Q: What is the target?

A: An archaeal tRNA(adenine(34)) deaminase, or possibly one domain of it, an enzyme that converts adenosine to inosine in tRNA. The binder is an 88-residue minibinder. All structures and outcomes here are computed predictions, and real binding may differ.

Q: Here is the target: MKKEEEFMLEAIADAKKNKHHFGAVVVKGEKIISKAGKRPVGDPRYHAETQAIMKATKKLKSKHLKDCVLYSTCEPCPMCFYMAWITHIPKIVYGASQKDAIKAGFEEIDVDDKELDKKSGNRIKLVKGVMKKECLELFEK

And the starting binder: QSRRERAAEAMERAGGNAERRFRAFLRELEVYKRTGNKRAYDRALRRLFDAYDDFSDDYYELIDDLPPAMRRSMERSQMRILAVILAQ

Predicted complex (target, then binder):
């Protein structure tokens, strides 16, 4: 199993444990720095990615995450993409797409991270579709 | 006792606890398959999840102080347990 798949499985397990439809982890090298973890259920302000990023900056005592990779079970929304961008995360790996989340009934702005990256300086490598089937299963009860 | 020795000992304790919970869960899974007793199964799974999280958190906290062979061993153990958790 590839390392990217193993880290995505960790994001999936974190979501399942906390009964969320979304999970995220931040990785530096081969070390998981943070997981989204427990957060208020049903509060639209608390996304897995933002929680994982905020925890990572605290753990590393740094406002910038230049050597980190964000693993998210779903393509980051504009809020989460911006947080990755402003903290200088150079790579995002995700499973399900924003369109998949919209089809599943989640309220999302229909814009691709590829477009956001293009308009913000092409700073972030995007790897899509990692463990996508398992990530889509999180949208189910 | 050195920092590395303390890290290795802490890691062995966390891995041992996770392994004990894993074996206990597998026993309860077999009981659940025979009897349908979902309550005991759910409790065992929750305890395994908690032990896994502690094991994983300790691993990533201590990773820089662990010998490479131990890192590989702990990652294999983590992935084995995680695969069973996610299959539930």
């Amino acid at each position: 199993m590839k390392k990217e798949e193993e880290f995505m499985l960790e994001a999936i397990a974190d979501a399942k444990k906390n009964k969320h439809h979304f999970g995220a982890v931040v990785v530096k090298g081969e070390k998981i720095i943070s997981k989204a973890g427990k957060r208020p259920v049903g509060d639209p302000r608390y996304h897995a990615e933002t929680q994982a990023i905020m925890k990572a900056t605290k753990k590393l005592k740094s406002k910038h995450l230049k050597d980190c990779v964000l693993y998210s079970t779903c393509e980051p929304c504009p809020m989460c993409f911006y947080m990755a961008w402003i903290t200088h995360i150079p790579k995002i790996v995700y499973g399900a797409s924003q369109k998949d989340a919209i089809k599943a009934g989640f309220e999302e702005i229909d814009v691709d991270d590829k477009e956001l990256d293009k308009k913000s300086g092409n700073r972030i490598k995007l790897v899509k579709g990692v463990m996508k089937k398992e990530c889509l299963e999180l949208f189910e009860k | 006792q050195s920092r590395r020795e303390r890290a290795a000992e802490a890691m062995e304790r966390a891995g041992g606890n996770a392994e004990r919970r894993f074996r206990a869960f597998l026993r309860e899974l077999e009981v659940y398959k025979r009897t349908g007793n979902k309550r005991a199964y759910d409790r065992a799974l929750r305890r395994l999840f908690d032990a896994y999280d502690d094991f994983s958190d300790d691993y990533y906290e201590l990773i820089d102080d662990l010998p490479p062979a131990m890192r590989r061993s702990m990652e294999r153990s983590q992935m084995r347990i995680l695969a069973v958790i996610l299959a539930q």

Where is the site?

A: Mainly along a target helix bearing acidic E6 and E10, nonpolar F7, L9 and A13, and basic K16 and K17. Nearby are the strand residues K31, I32 and K35, along with K59. The binder presents its second and third helices. Each step mutates the template, meaning the best design so far.

Q: The first step is E75R. In the binder's third helix, E75 pairs with target K3 but lies near E30. Is the variant predicted to be affinity-enhancing, affinity-reducing or neutral?

A: Strongly affinity-enhancing in the prediction, so it becomes the template. R75 forms salt bridges with target E6 and E10, and binder Y60 gains packing on F7. An acid probably suits these acidic surroundings poorly.

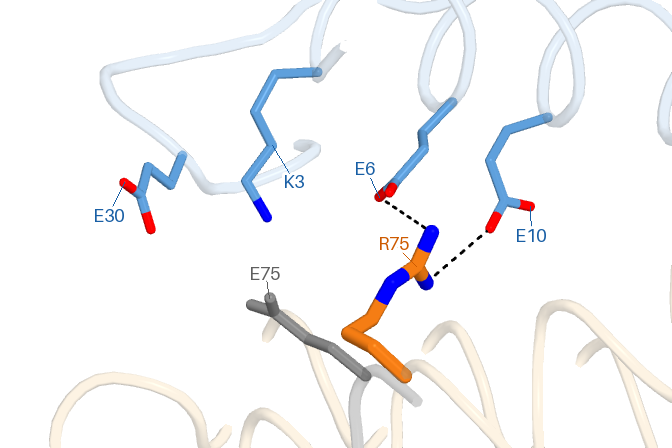
E75R with target K3, E6, E10 and E30, showing the old side chain in gray, the new in orange and target residues in blue. Only one of the repeated predictions is pictured each time, with dashes for its possible hydrogen bonds; the description keeps to bonds found in a majority of the models.

Q: In the binder's second helix, F49 rests on target A13, K16 and K17. Would F49L be expected to raise or lower binding?

A: Neither; predicted binding is about the same, and F49 stays. Leucine reaches only K17, and binder L86 loses its packing on A13 and K16, so those contacts seem dispensable.

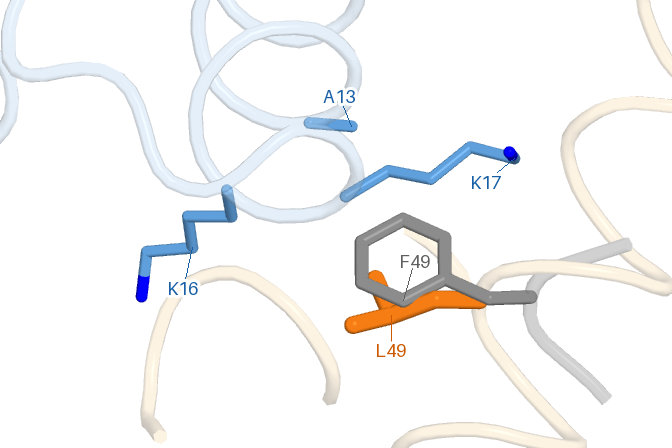
F49L with target A13, K16 and K17.

Q: Might F49W, putting a larger ring against those same residues, be expected to bind more poorly?

A: No; binding is expected to be similar, and the template stands. Tryptophan keeps the phenylalanine's contacts, while binder Y52 and S56 lose contacts with E10, and D57 with K35. Extra bulk brings no apparent benefit.

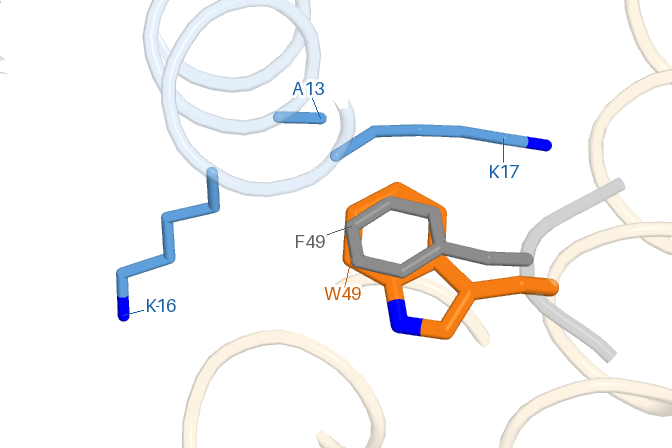
F49W with target A13, K16 and K17.

Q: Binder Q78, in the third helix, has no steady contact with the target. How does Q78R alter the interaction?

A: The predicted interaction is enhanced, and R78 is carried forward. It forms salt bridges with target E6 and E10, which likely explains the gain: a long, positive side chain puts an idle position to work.

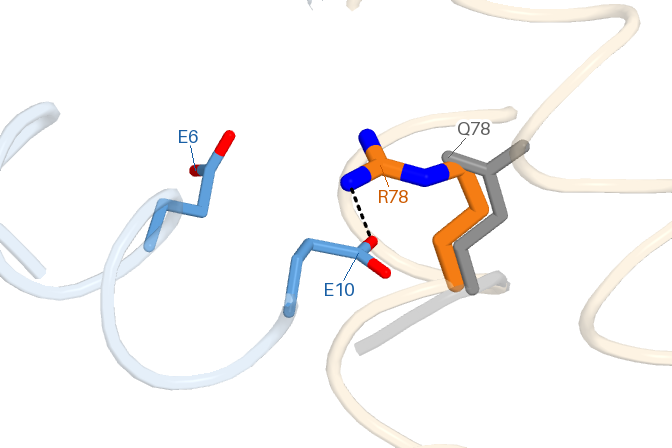
Q78R with target E6 and E10.

Q: Binder D53, in the second helix, packs against target K17 and forms a salt bridge with it. How would you classify D53S?

A: As affinity-enhancing, by prediction, and it joins the template. Serine keeps the packing but gives up the salt bridge, so the contacts don't explain the gain. An exposed charge pair is evidently not always worth preserving.

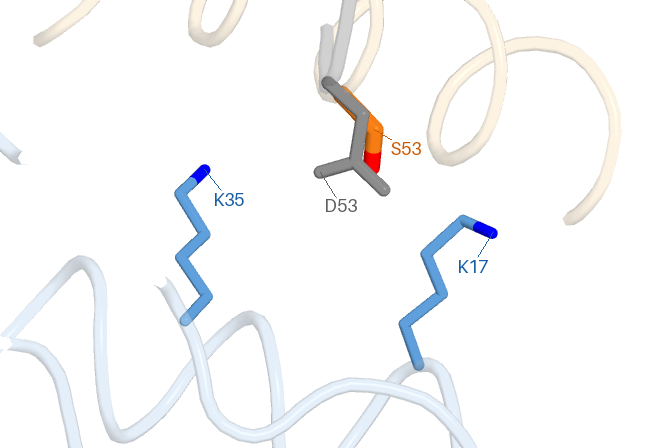
D53S with target K17 and K35.

Q: Next come E28Q, Y60D, R75E and R78Q together. Binder E28 makes no steady contact. Y60 hydrogen-bonds to target E6 and lies against F7, E10, K31 and I32. R75 touches M1, K3 and E6, and R78 pairs with E6 and E10. Does predicted binding rise or fall?

A: It is expected to fall sharply, and the template is kept. The model cannot place this variant reliably. Losing the aromatic ring and the arginines while adding acids near E6 and E10 is a plausible cause, but no single mutation can be blamed.

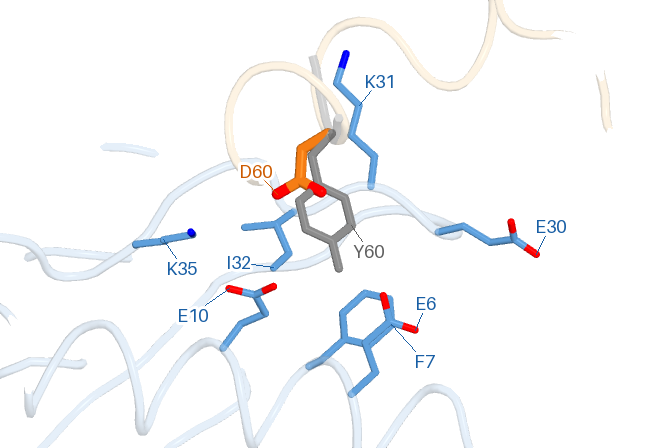
Y60D, with the variant laid onto the earlier design's pose, near target E6, F7, E10, K31 and I32.

Q: Binder R75 forms a salt bridge with target E6, hydrogen-bonds to the M1 backbone and presses against the like-charged K3. Might R75Q alone be expected to bind more poorly?

A: No; predicted binding is similar, and R75 stays. Glutamine hydrogen-bonds to E6, while binder R71 picks up E30 and M79 settles on M1. With R78 present, position 75 seems not to need a positive charge. Removing the original acid may have been much of the earlier benefit.

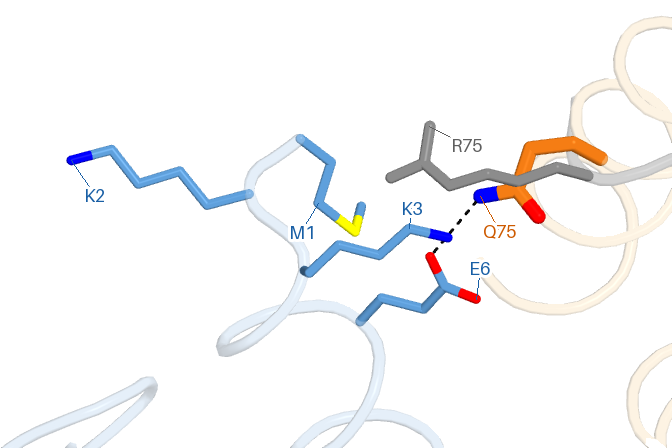
R75Q with target M1, K2, K3 and E6.

Q: Now R46Q, M79R, I85V and L86A. Binder R46, in the second helix, and I85, in the third, lack steady contacts. M79 rests on target E6, and L86 on L9, A13 and K16. How does the set alter the interaction?

A: The modelled interaction is enhanced, and the whole set enters the template. R79 lies along M1 and E6 and hydrogen-bonds to the M1 backbone. A86 keeps L9 and has a backbone hydrogen bond to K16, while Q46 and V85 only graze the target.

Elsewhere, binder D64 pairs with K31 and L82 gains E10, while F49 loses A13 and Y60 loses E6 and E10. Smaller side chains may let the third helix settle better, but the credit cannot be divided.

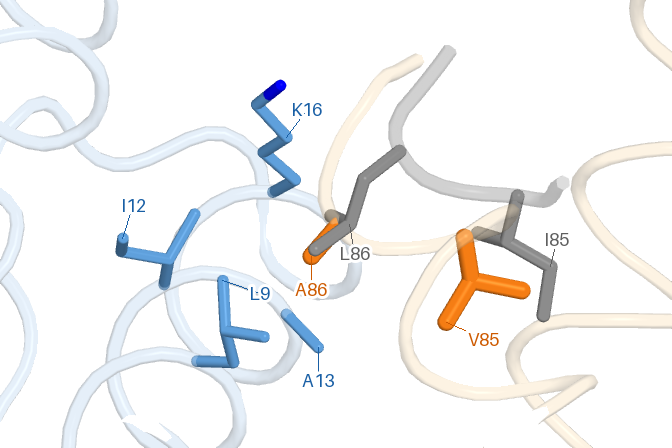
L86A and I85V with target L9, I12, A13 and K16.

Q: Binder Y60, in the second helix, now lies against target F7, K31 and I32. Is Y60R enhancing, reducing or neutral?

A: Strongly affinity-reducing in the prediction, so Y60 stays. Arginine still touches I32 and hydrogen-bonds to its backbone, but loses F7 and K31 and brings positive charge near K59. This patch probably needs a broad, uncharged ring, which would also fit the result for the variant containing Y60D.

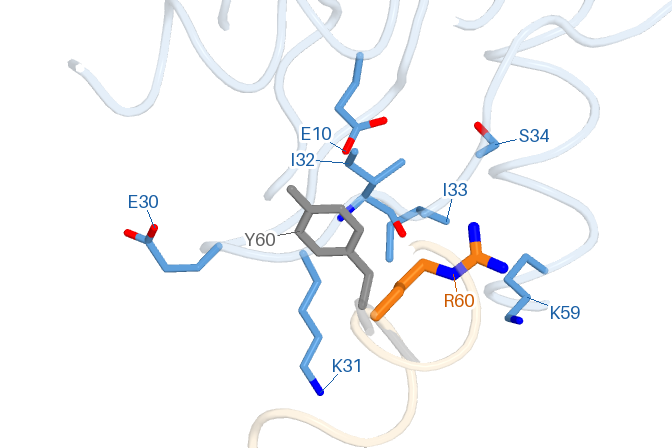
Y60R with target E10, K31, I32 and K59.

Q: Binder L82, in the third helix, sits on target L9 and E10. Would L82E be expected to raise or lower binding?

A: It is predicted to lower it greatly, and L82 is retained. Glutamate keeps those contacts and even hydrogen-bonds to the E10 backbone. However, it puts a negative charge beside E10 and against nonpolar L9, where repulsion and the loss of surrounding water probably outweigh that bond.

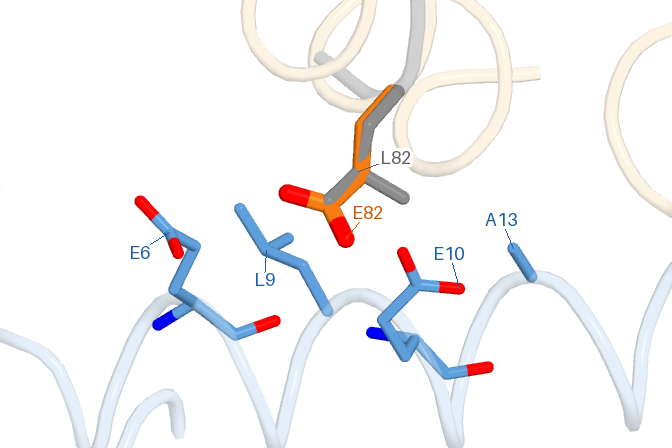
L82E with target E6, L9, E10 and A13.

Q: Binder A86 touches target L9 and makes a backbone hydrogen bond to K16. Might A86S be expected to bind more poorly?

A: No; similar binding is expected, and A86 stays. Serine preserves these contacts, and binder R79 gains a salt bridge with E6. A small polar group appears acceptable here, and a backbone bond needs no particular side chain.

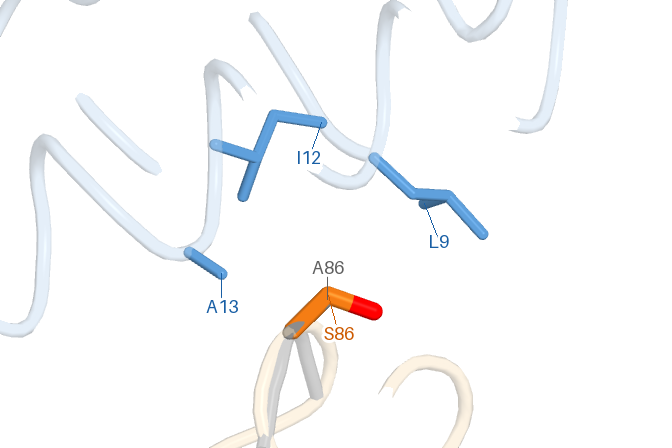
A86S with target L9, I12 and A13.

Q: Consider Q46W, Y52N, R79Y and Q88W. Binder Q46 brushes target K17 and K19, and the terminal Q88 brushes K16. Y52, in the second helix, packs against and hydrogen-bonds to E10, while R79 contacts M1 and E6. What happens to the interaction?

A: It is predicted to be greatly diminished, and none of these is kept. No dependable binding arrangement emerges. Shortening Y52 and removing the charge of R79 could weaken the hold on the acidic patch, and the tryptophans could crowd the edge, but these effects cannot be separated.

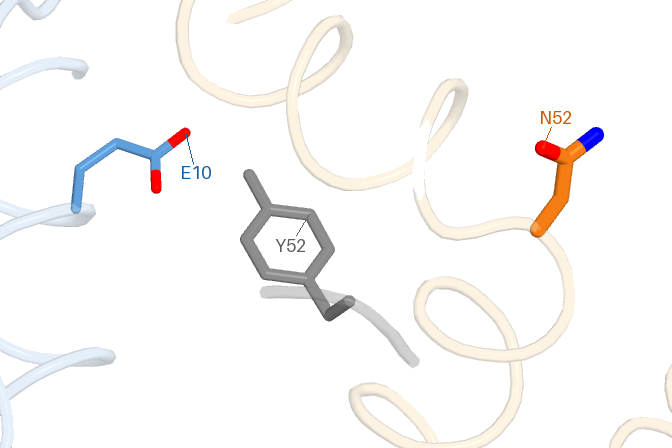
Y52N, with the variant laid onto the earlier design's pose, beside target E10.

Q: Binder R78 forms salt bridges with target E6 and E10. How would you classify R78K?

A: Neutral, by prediction, so R78 remains. Lysine bridges the same glutamates, while binder R79 pairs with E6 and I63 touches K31. Positive charge on a long side chain seems to matter more than arginine's particular shape.

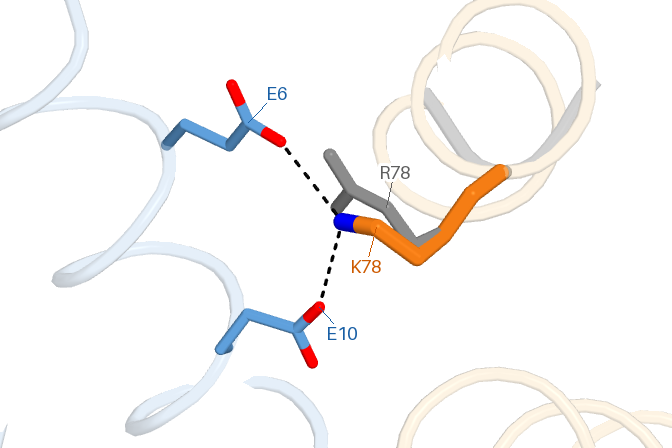
R78K with target E6 and E10.

Q: Binder A87, at the end of the third helix, hardly reaches target K16. Would A87F be expected to raise or lower binding?

A: Neither, according to the prediction, and the template is unchanged. The ring reaches L9 and E134, while binder Q46 bonds to the K17 backbone and R79 pairs with E6. These additions may be too peripheral to help.

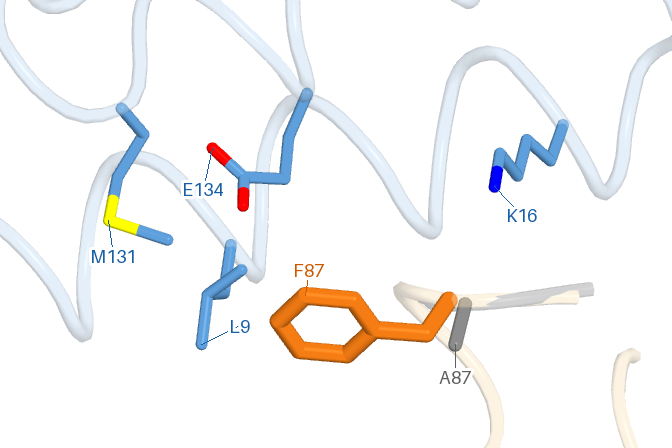
A87F with target L9, K16, M131 and E134.

Q: Take S56N, E61W, R79K and L82V. In the binder's second helix, S56 hydrogen-bonds to target E10 and K35, and E61 pairs with K59. R79 contacts M1 and E6, and L82 covers L9 and E10. Might this variant be expected to bind more poorly?

A: Yes, far poorer binding is expected, so the template holds. The model gives it no trustworthy placement. Asparagine may not fit where serine does, tryptophan cannot form the salt bridge, and valine has less reach than leucine, but which change matters is unresolved.

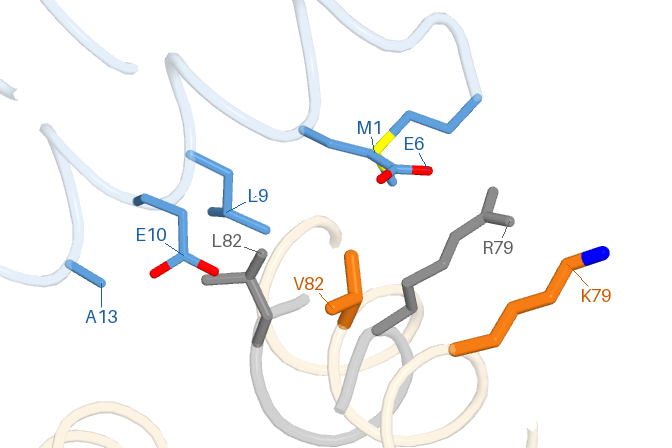
L82V and R79K with target M1, E6, L9, E10 and A13.

Q: Binder F49 now rests on target K16 and K17. How does F49Q alter the interaction?

A: It leaves predicted binding essentially unaltered, and F49 stays. Glutamine packs only on K17, and binder R79 pairs with E6. The position apparently need not be hydrophobic.

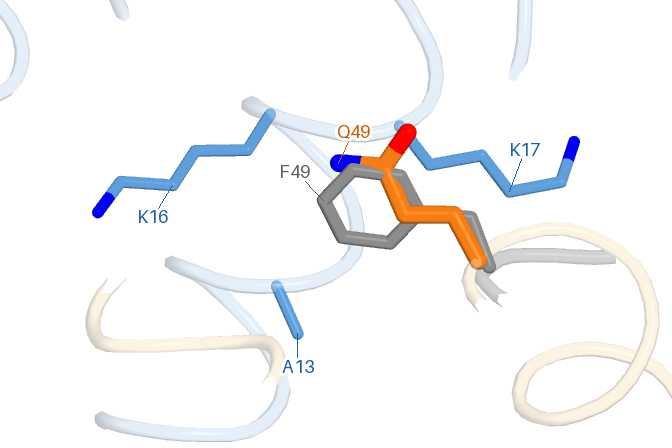
F49Q with target A13, K16 and K17.

Q: And is F49E, replacing that same ring on K16 and K17 with an acid, enhancing, reducing or neutral?

A: Neutral in the prediction, so it is not adopted. Glutamate packs on K17 and forms a salt bridge with K19, and binder R79 again pairs with E6. Every replacement tried at 49 keeps the K17 contact, which may be all this position needs to supply.

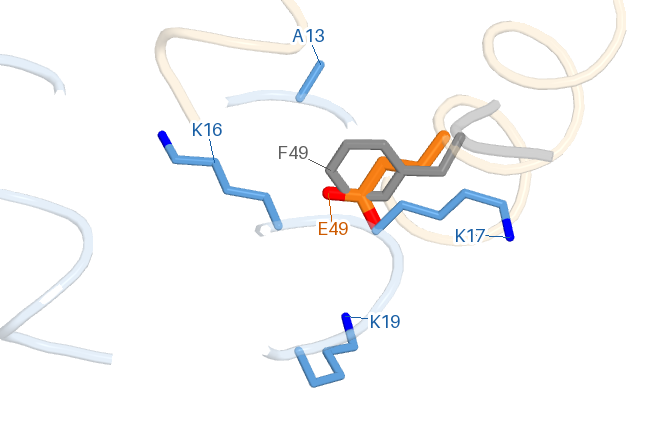
F49E with target A13, K16, K17 and K19.

Q: Which design is best overall?

A: The template carrying R46Q, D53S, E75R, Q78R, M79R, I85V and L86A. It is predicted to bind far better than the start, with a confidently modelled interface.

Its sequence is: QSRRERAAEAMERAGGNAERRFRAFLRELEVYKRTGNKRAYDRALQRLFDAYSDFSDDYYELIDDLPPAMRRSMRRSRRRILAVVAAQ

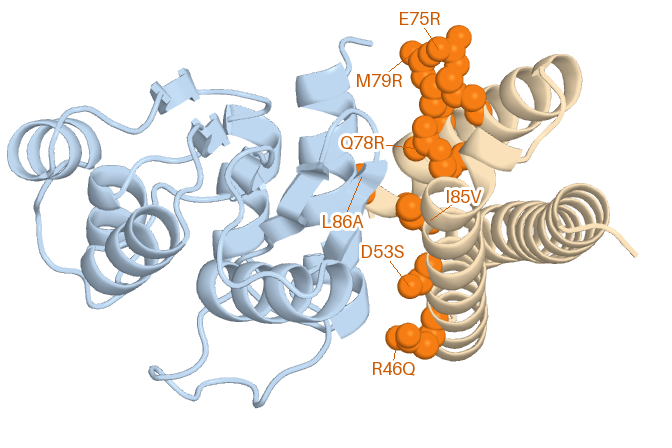
The final complex, with the target pale blue, the binder pale orange and side chains that differ from the start as orange spheres.

Q: What does this target want from a binder?

A: The predictions favor a long, positive side chain at binder position 78, arginine or lysine, facing target E6 and E10. They favor tyrosine at 60, against F7, K31 and I32, and leucine at 82, against L9 and E10. Position 75 takes arginine or glutamine, serine beats aspartate at 53, and alanine or serine serves at 86.

Binder Y52 and S56 hydrogen-bond to E10, R79 holds M1 and E6, and D50, D57, E61 and D64 pair with target lysines, though none of these is tested alone. Position 49 is permissive, and extra bulk at 87 adds little. The predictions argue against acids at 75 or 82, near the target's glutamates, and against trading the ring at 60 for a charged side chain.